# A minibinder for the ATP synthase epsilon chain

The target is the ATP synthase epsilon chain from Candidatus Uhrbacteria.

Target sequence: MPLHFKLVTPERILFEEDASSVTLPTSEGEITILPKHVPLVAALKPGVAELTRADGATEDIAVSGGFIQVMEGDRVTVLADTAERGEELTMETIEKAKKHAEELMRQKKFAGDASFAEAAAALERELARYKTVVRHRARKGLPVLDRANLPKSKNEV

Starting binder: MKEELEKLKKKLKELGEKYQKKLYEKVYEKFENLSDEEIIKKWKEIRKYFKKFGDEGAPLVFVIFMLGDDLDEDEEELLKLKKEIEKIIKKNQ

Backbone model:
Amino acid sequence: MPLHFKLVTPERILFEEDASSVTLPTSEGEITILPKHVPLVAALKPGVAELTRADGATEDIAVSGGFIQVMEGDRVTVLADTAERGEELTMETIEKAKKHAEELMRQKKFAGDASFAEAAAALERELARYKTVVRHRARKGLPVLDRANLPKSKNEV
Amino acid sequence: MKEELEKLKKKLKELGEKYQKKLYEKVYEKFENLSDEEIIKKWKEIRKYFKKFGDEGAPLVFVIFMLGDDLDEDEEELLKLKKEIEKIIKKNQ
């Protein structure tokens, strides 16, 4: 029996599919949910959610935090603040956004609480997206480095 | 303001095991009967509370606000906690 997986954002249901397993980042560590899993409630951490379908295909999803609910009948619902599919993300865009967030963190380190907290949350979101893209590309056998489009990389054979 | 929030986080952590498991079936039953549109609306309502309380308090906050008006007399401590959470959120807006 497959899991029924649903991912909810404040705007819409982003993802609703059957799966053989779901791996989620939680406040208490990464968990993998299989059919017949006991009911569970947990906090979702920023990171990578991984969905594996019955045919072995996998989907990586960047999540920014929220809530996980495992229900009877092999149903899993994730309530996320933001979420993006790995295949919708580009390495170039994420690398630029990640560097921007890192610089903002350095500049705001000694600023007021609100400014620093906002920069830290932005950085965690971008790191989750970056990690998602890296995992997605690695799974497909693509280059995982931010230099994938650089000309004349002599060290790659 | 930080003092009130930290006291509340500690209280949420201390009460989490006591109430979260007890109310687990009620939360599942209510959530299971929601439509997709109702789930989205409820998540919009609850997420602001998650942002204030971090990982340690979030499961109990979910239980409290998912049940909402379905909390009853036997859960008086949770009703008081709900009001404290709402007060903190209003003060920080």
């Amino acid at each position: 029996m497959p899991l029924h997986f649903k991912l909810v954002t404040p705007e819409r249901i982003l993802f609703e599919e059957d799966a053989s397993s779901v791996t989620l980042p939680t406040s208490e560590g990464e968990i993998t949910i299989l059919p017949k899993h006991v009911p569970l409630v947990a906090a979702l951490k920023p990171g990578v959610a991984e969905l594996t379908r019955a045919d072995g295909a996998t989907e990586d999803i960047a999540v920014s935090g929220g809530f996980i609910q495992v229900m009877e009948g092999d149903r899993v619902t994730v309530l996320a603040d933001t979420a993006e599919r790995g295949e919708e993300l580009t390495m170039e865009t994420i690398e630029k956004a990640k560097k921007h967030a890192e610089e903002l963190m350095r500049q705001k380190k000694f600023a007021g609480d609100a400014s620093f907290a906002e920069a830290a949350a932005a950085l965690e979101r971008e790191l989750a997206r970056y990690k998602t893209v890296v995992r997605h590309r690695a799974r497909k056998g693509l280059p995982v480095l931010d230099r994938a489009n650089l000309p004349k990389s002599k060290n790659e054979v | 303001m930080k003092e009130e929030l930290e006291k509340l986080k500690k209280k949420l952590k201390e009460l989490g095991e006591k109430y979260q498991k007890k109310l687990y079936e009620k939360v599942y039953e209510k959530f299971e009967n929601l439509s997709d549109e109702e789930i989205i609306k409820k998540w919009k309502e609850i997420r602001k509370y998650f942002k204030k309380f971090g990982d340690e308090g979030a499961p109990l906050v979910f239980v409290i606000f998912m049940l909402g008006d379905d909390l009853d007399e036997d859960e008086e401590e949770l009703l008081k906690l709900k009001k404290e959470i709402e007060k903190i959120i209003k003060k920080n807006q």

None of these binders has been made or tested, so every structure and binding effect here is a prediction.

## Aromatic contacts across the helices

The first mutant carries V27→S and W43→V, and is predicted to bind far worse than the starting design, which remains the incumbent. Binder V27 only grazes target Q69, but W43 lies against target T9, P10, G66, L79 and A80 and hydrogen-bonds to the A80 backbone. The mutant cannot be placed reliably on the target. Losing the large indole ring is the likelier cause, though neither mutation is tried alone.

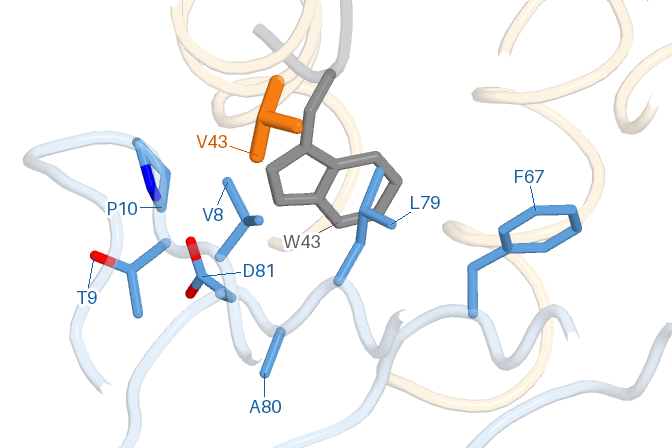
W43→V near target P10, L79 and A80, with the old side chain gray, the new one orange and target residues blue. Dashes in these pictures mark polar contacts in a single prediction; the text goes by what most predictions agree on, which may be fewer bonds.

The binder is next changed by I40→L, R47→S, D55→I and F62→L, and predicted binding suffers. The leucine at 40 keeps target R12 but loses P10 and I13, serine gives up the salt bridge to target D81, and L62 no longer reaches target L79. New contacts from I55 to target A43 and K45 apparently do not compensate.

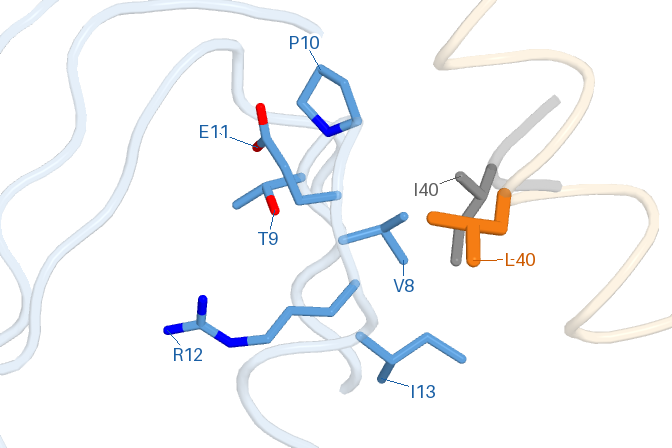
I40→L beside target P10, R12 and I13.

The mutant with K2→G, Y24→F, F31→K and E32→Q seems, in the model, to bind less strongly than the incumbent. Its placement is uncertain, so only the old contacts offer clues. K2 and E32 form salt bridges with target D113 and R75, Y24 hydrogen-bonds to the backbone of target V41, and F31 covers target T77 and L79. Each replacement removes the charge, hydroxyl or ring suited to that contact.

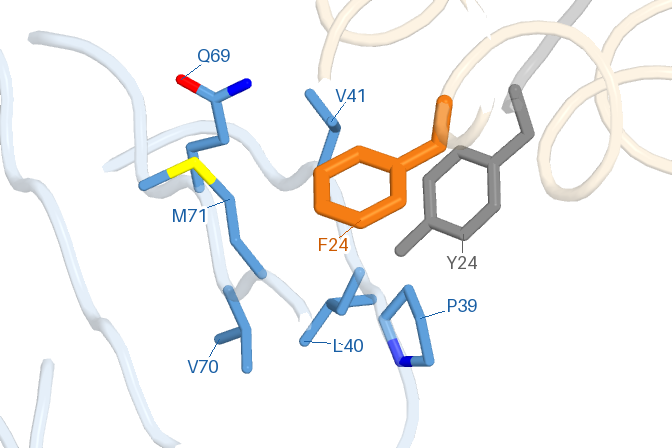
Y24→F beside target P39, L40 and V41.

F31→L, E32→D and F62→W together are predicted to render the binder far less potent at binding. Again no dependable bound structure emerges. Binder F62 sits against target F67 and L79, where tryptophan may be too bulky, while the smaller side chains at 31 and 32 may fall short of their partners.

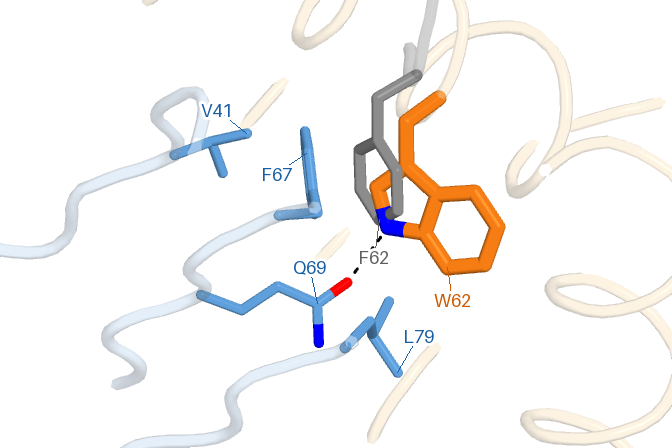
F62→W among target V41, F67, Q69 and L79.

## The surface around target V41 and Q69

Once V27→L and P59→I are introduced, the binder is expected to hold the target more tightly. Both old residues only brush the surface, whereas L27 reaches target F67 and I59 settles against target V41 and A42. Larger nonpolar side chains plausibly fill space left open before, shielding hydrophobic surface from water. Both mutations pass into the new incumbent.

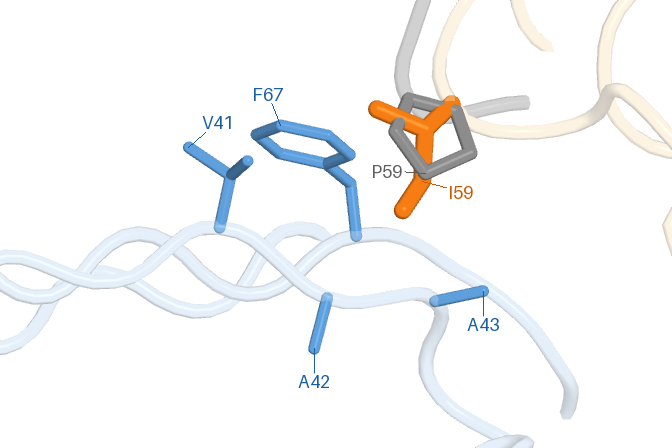
P59→I beside target V41, A42, A43 and F67.

If Y28→I, K51→D and I59→L are introduced, the computed verdict is impairment. In the incumbent, Y28 touches target P39 and Q69 and hydrogen-bonds to the target L40 backbone; isoleucine hardly reaches this patch. Reversing the charge at 51 breaks a salt bridge with target D81, and L59 trades target V41 and A42 for F67. Any of these could contribute.

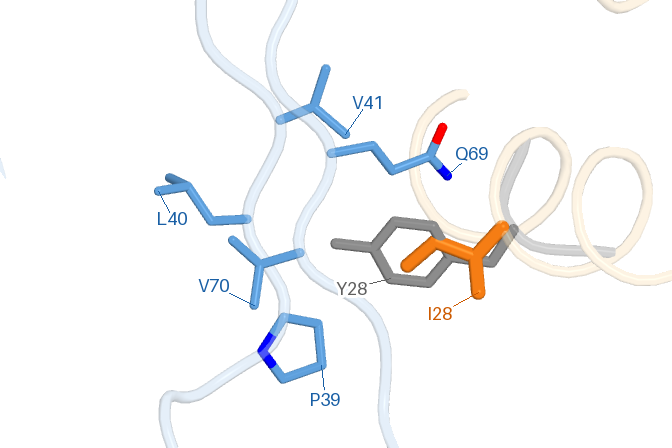
Y28→I near target P39, L40 and Q69.

The mutant with Y24→L, E25→K, Y28→N and F31→M is a keeper, predicted to bind better, and becomes the incumbent. N28 makes a hydrogen bond to target Q69 in place of tyrosine's backbone bond, and M31 stays against Q69 while releasing target M71. L24 touches the target only lightly, and position 25 has no lasting contact either way. Binder W43 and I59 both gain target F67, so trimming the rings on helix 1 may let the other helices seat better.

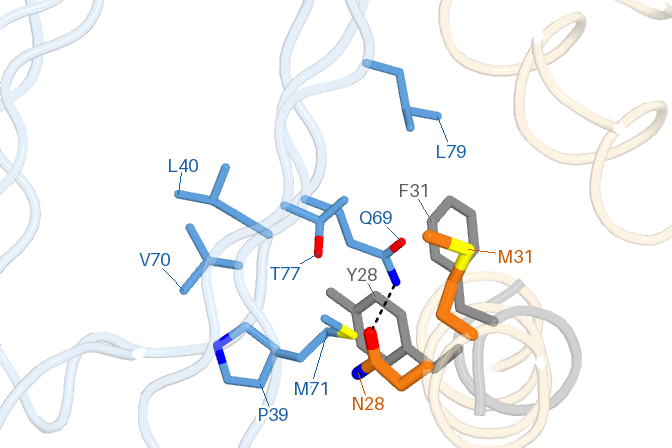
Y28→N and F31→M around target Q69 and M71.

The binder is then changed by N28→F and K44→L, and a large predicted impairment follows. Phenylalanine spreads over target P39, L40, V41 and M71 but cannot keep the hydrogen bond to Q69, and binder L27 loses its contact with Q69 too. Position 44 touches target P10 before and after. This suggests that a well-placed polar group at 28 outweighs broader contact, although losing the lysine's charge may also matter.

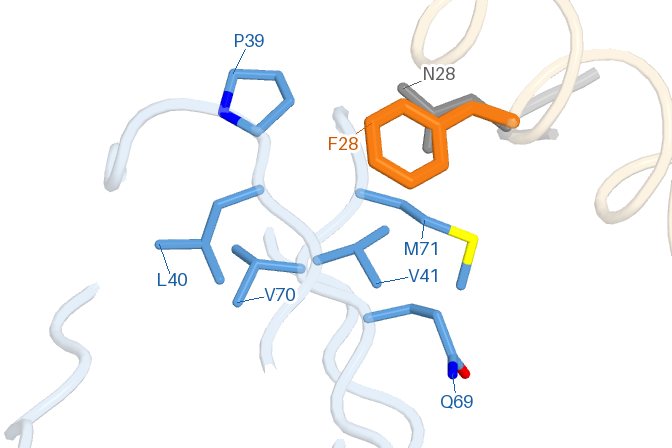
N28→F among target P39, L40, V41, Q69 and M71.

## The central patch and its charged rim

With D36→Y, W43→L and A58→W, the modelled binder seems to bind far less strongly than the incumbent, and its position on the target is unresolved. The mutations remove the salt bridge from D36 to target K6, take away the indole that bonds to target A80, and put a large ring where alanine meets target F67. The result fits an anchoring role for W43 without isolating it.

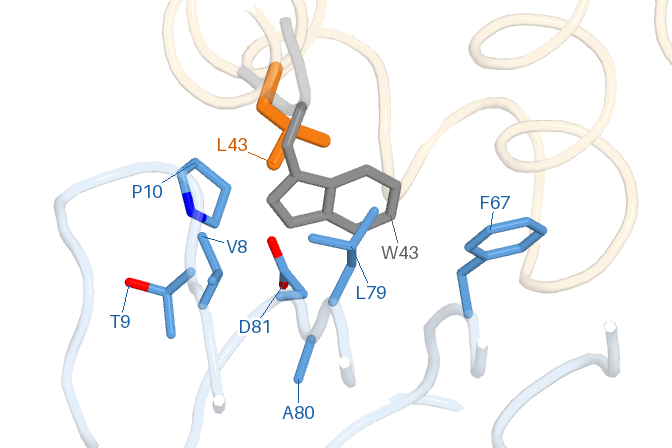
W43→L near target P10, F67, L79 and A80.

N33→K, F50→Y and A58→Q are predicted to make the binder more potent at binding, and all three are carried forward. Positions 50 and 58 rest against target F67 both before and after, and position 33 has no stable partner. Elsewhere, binder I40 gains target P10 while K51 loses its salt bridge to target D81. These contacts do not clearly explain the gain.

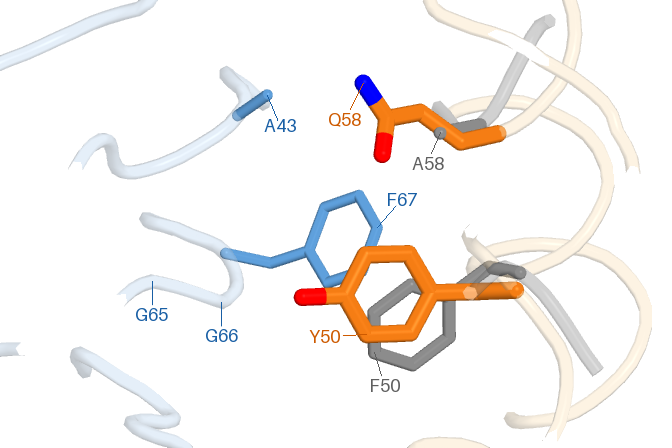
F50→Y and A58→Q near target A43, G66 and F67.

Once L24→M, E32→K, D36→E and I39→R are in place, the binder is computed to bind far more loosely. Binder I39 covers the nonpolar target V8; arginine loses that contact and brings a positive charge close to target K6 and R75. Repulsion is a likely cause, since the other changes look milder: E36 keeps the salt bridge to target K6, K32 swaps target R75 for E72, and M24 stays on target L40.

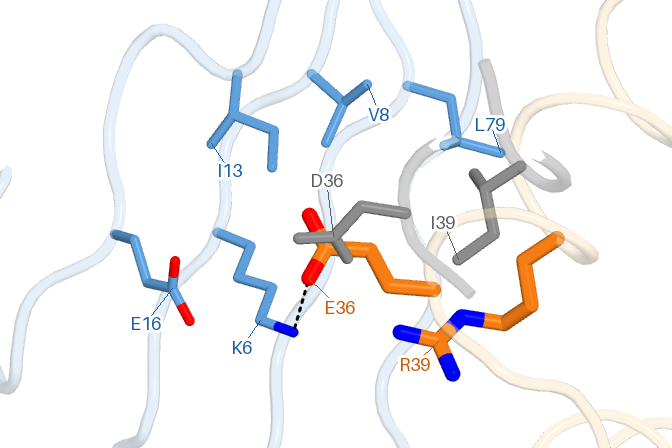
D36→E and I39→R near target K6, V8, I13 and E16.

If D36→Y and F62→T are introduced, the prediction is weaker binding. Y36 lies across target K6, V8, I13 and E16, but offers K6 a hydrogen bond in place of a salt bridge. The small T62 retains target F67 while losing V41 and L79. Either the lost charge pair or the thinner hydrophobic contact could be responsible.

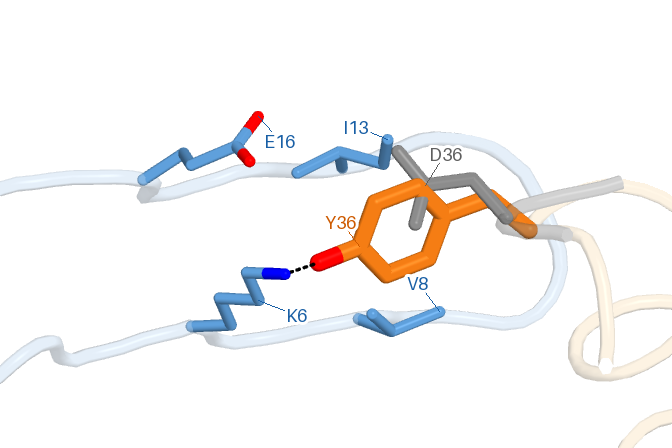
D36→Y beside target K6, V8, I13 and E16.

The mutant with L5→I, V63→S and L81→I shows no real gain or loss in predicted binding, and the incumbent stands. Binder positions 5 and 81 make no persistent target contact, and serine at 63 gives up only a glancing touch on target V41. Little changes at the interface, which fits the outcome.

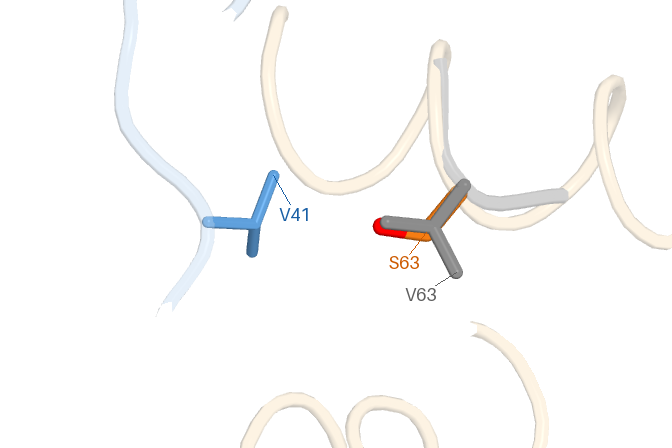
V63→S beside target V41.

## Salt bridges and neighboring nonpolar contacts

The binder is changed by L24→V, E32→Q and R47→K, with essentially no net predicted effect, so the incumbent is retained. V24 keeps target P39 but loses L40, and the salt bridges to target R75 and D81 both disappear. New hydrogen bonds, from binder N28 to the target E72 backbone and from Y50 to target D81, may offset the losses. Neither bridge appears indispensable in this setting.

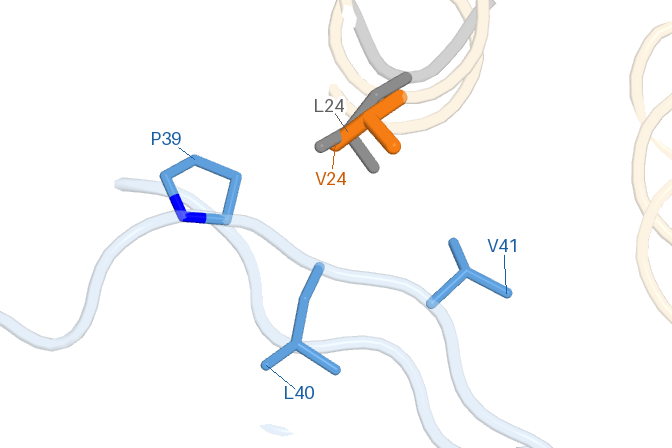
L24→V beside target P39, L40 and V41.

The mutant with D36→W and R47→I seems, by prediction, to bind less strongly than the incumbent. Tryptophan lies on target K6, V8 and T77, and isoleucine on target P10 and D81, but neither can form a salt bridge. Covering charged target residues with nonpolar groups is probably costly, because they lose water without gaining a countercharge.

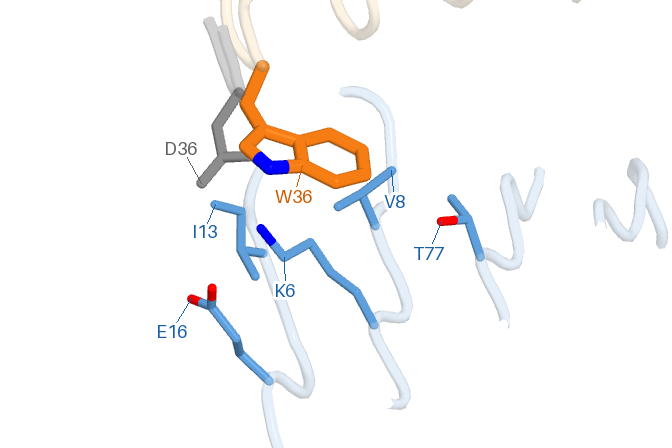
D36→W near target K6, V8 and T77.

M31→F and F62→S are expected to leave the binder far less potent at binding. The restored F31 adds target M71 and T77 to its contact with Q69, but S62 loses target V41 and L79, and binder W43 comes away from target F67 and D81. As with threonine at 62, a hollow in the hydrophobic interface is a plausible cause, though F31 may share the blame.

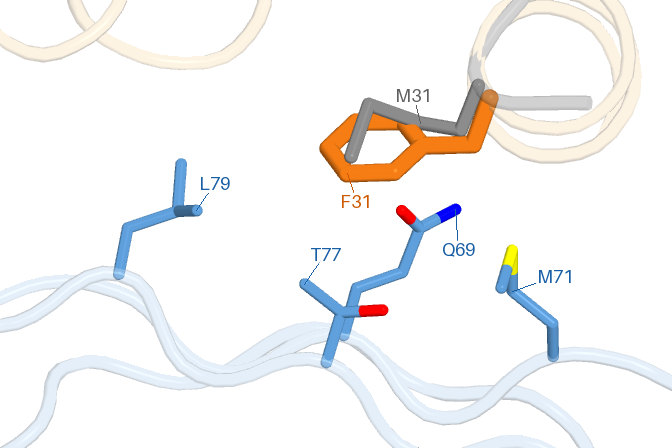
M31→F near target Q69, M71, T77 and L79.

## The whole interface

The best design carries Y24→L, E25→K, V27→L, Y28→N, F31→M, N33→K, F50→Y, A58→Q and P59→I, and is predicted to bind far better than the start, with a confidently modelled interface.

Final binder: MKEELEKLKKKLKELGEKYQKKLLKKLNEKMEKLSDEEIIKKWKEIRKYYKKFGDEGQILVFVIFMLGDDLDEDEEELLKLKKEIEKIIKKNQ

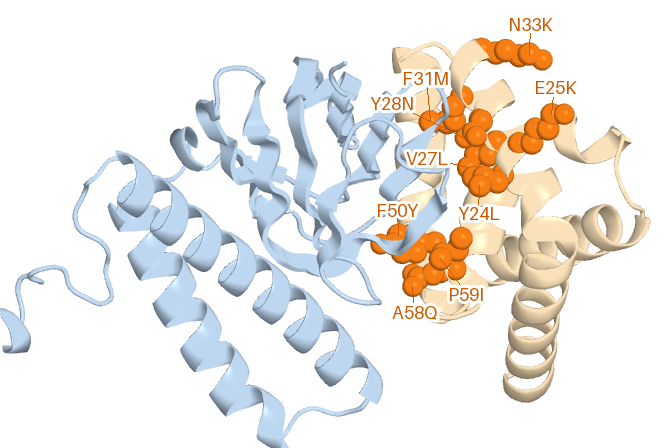
The final complex, with the target pale blue, the binder pale orange and side chains that differ from the start as orange spheres.

Because every mutant combines mutations, preferences at single positions are inferences. The predictions favor a hydrophobic center: tryptophan at binder 43, spanning target P10, F67 and L79 and bonding to the A80 backbone; phenylalanine at 62, joining target V41, F67 and L79; and isoleucine at 59, over target V41 and A42. Binder Y50 and Q58 also meet target F67, while I39 and I40 cover the target stretch from V8 to I13.

On helix 1, the predictions favor medium-sized nonpolar side chains at 24, 27 and 31, with a small hydrogen-bonding residue at 28 facing target Q69. At the rim they favor aspartate at 36, opposite target K6, and a positive side chain at 47, even when it makes no salt bridge. The charge at 32 looks more negotiable.

They disfavor shrinking W43, changing the size of F62, placing a positive charge at 39, and trading the polar partners at 28 or 36 for aromatic rings, even when those rings touch more of the target.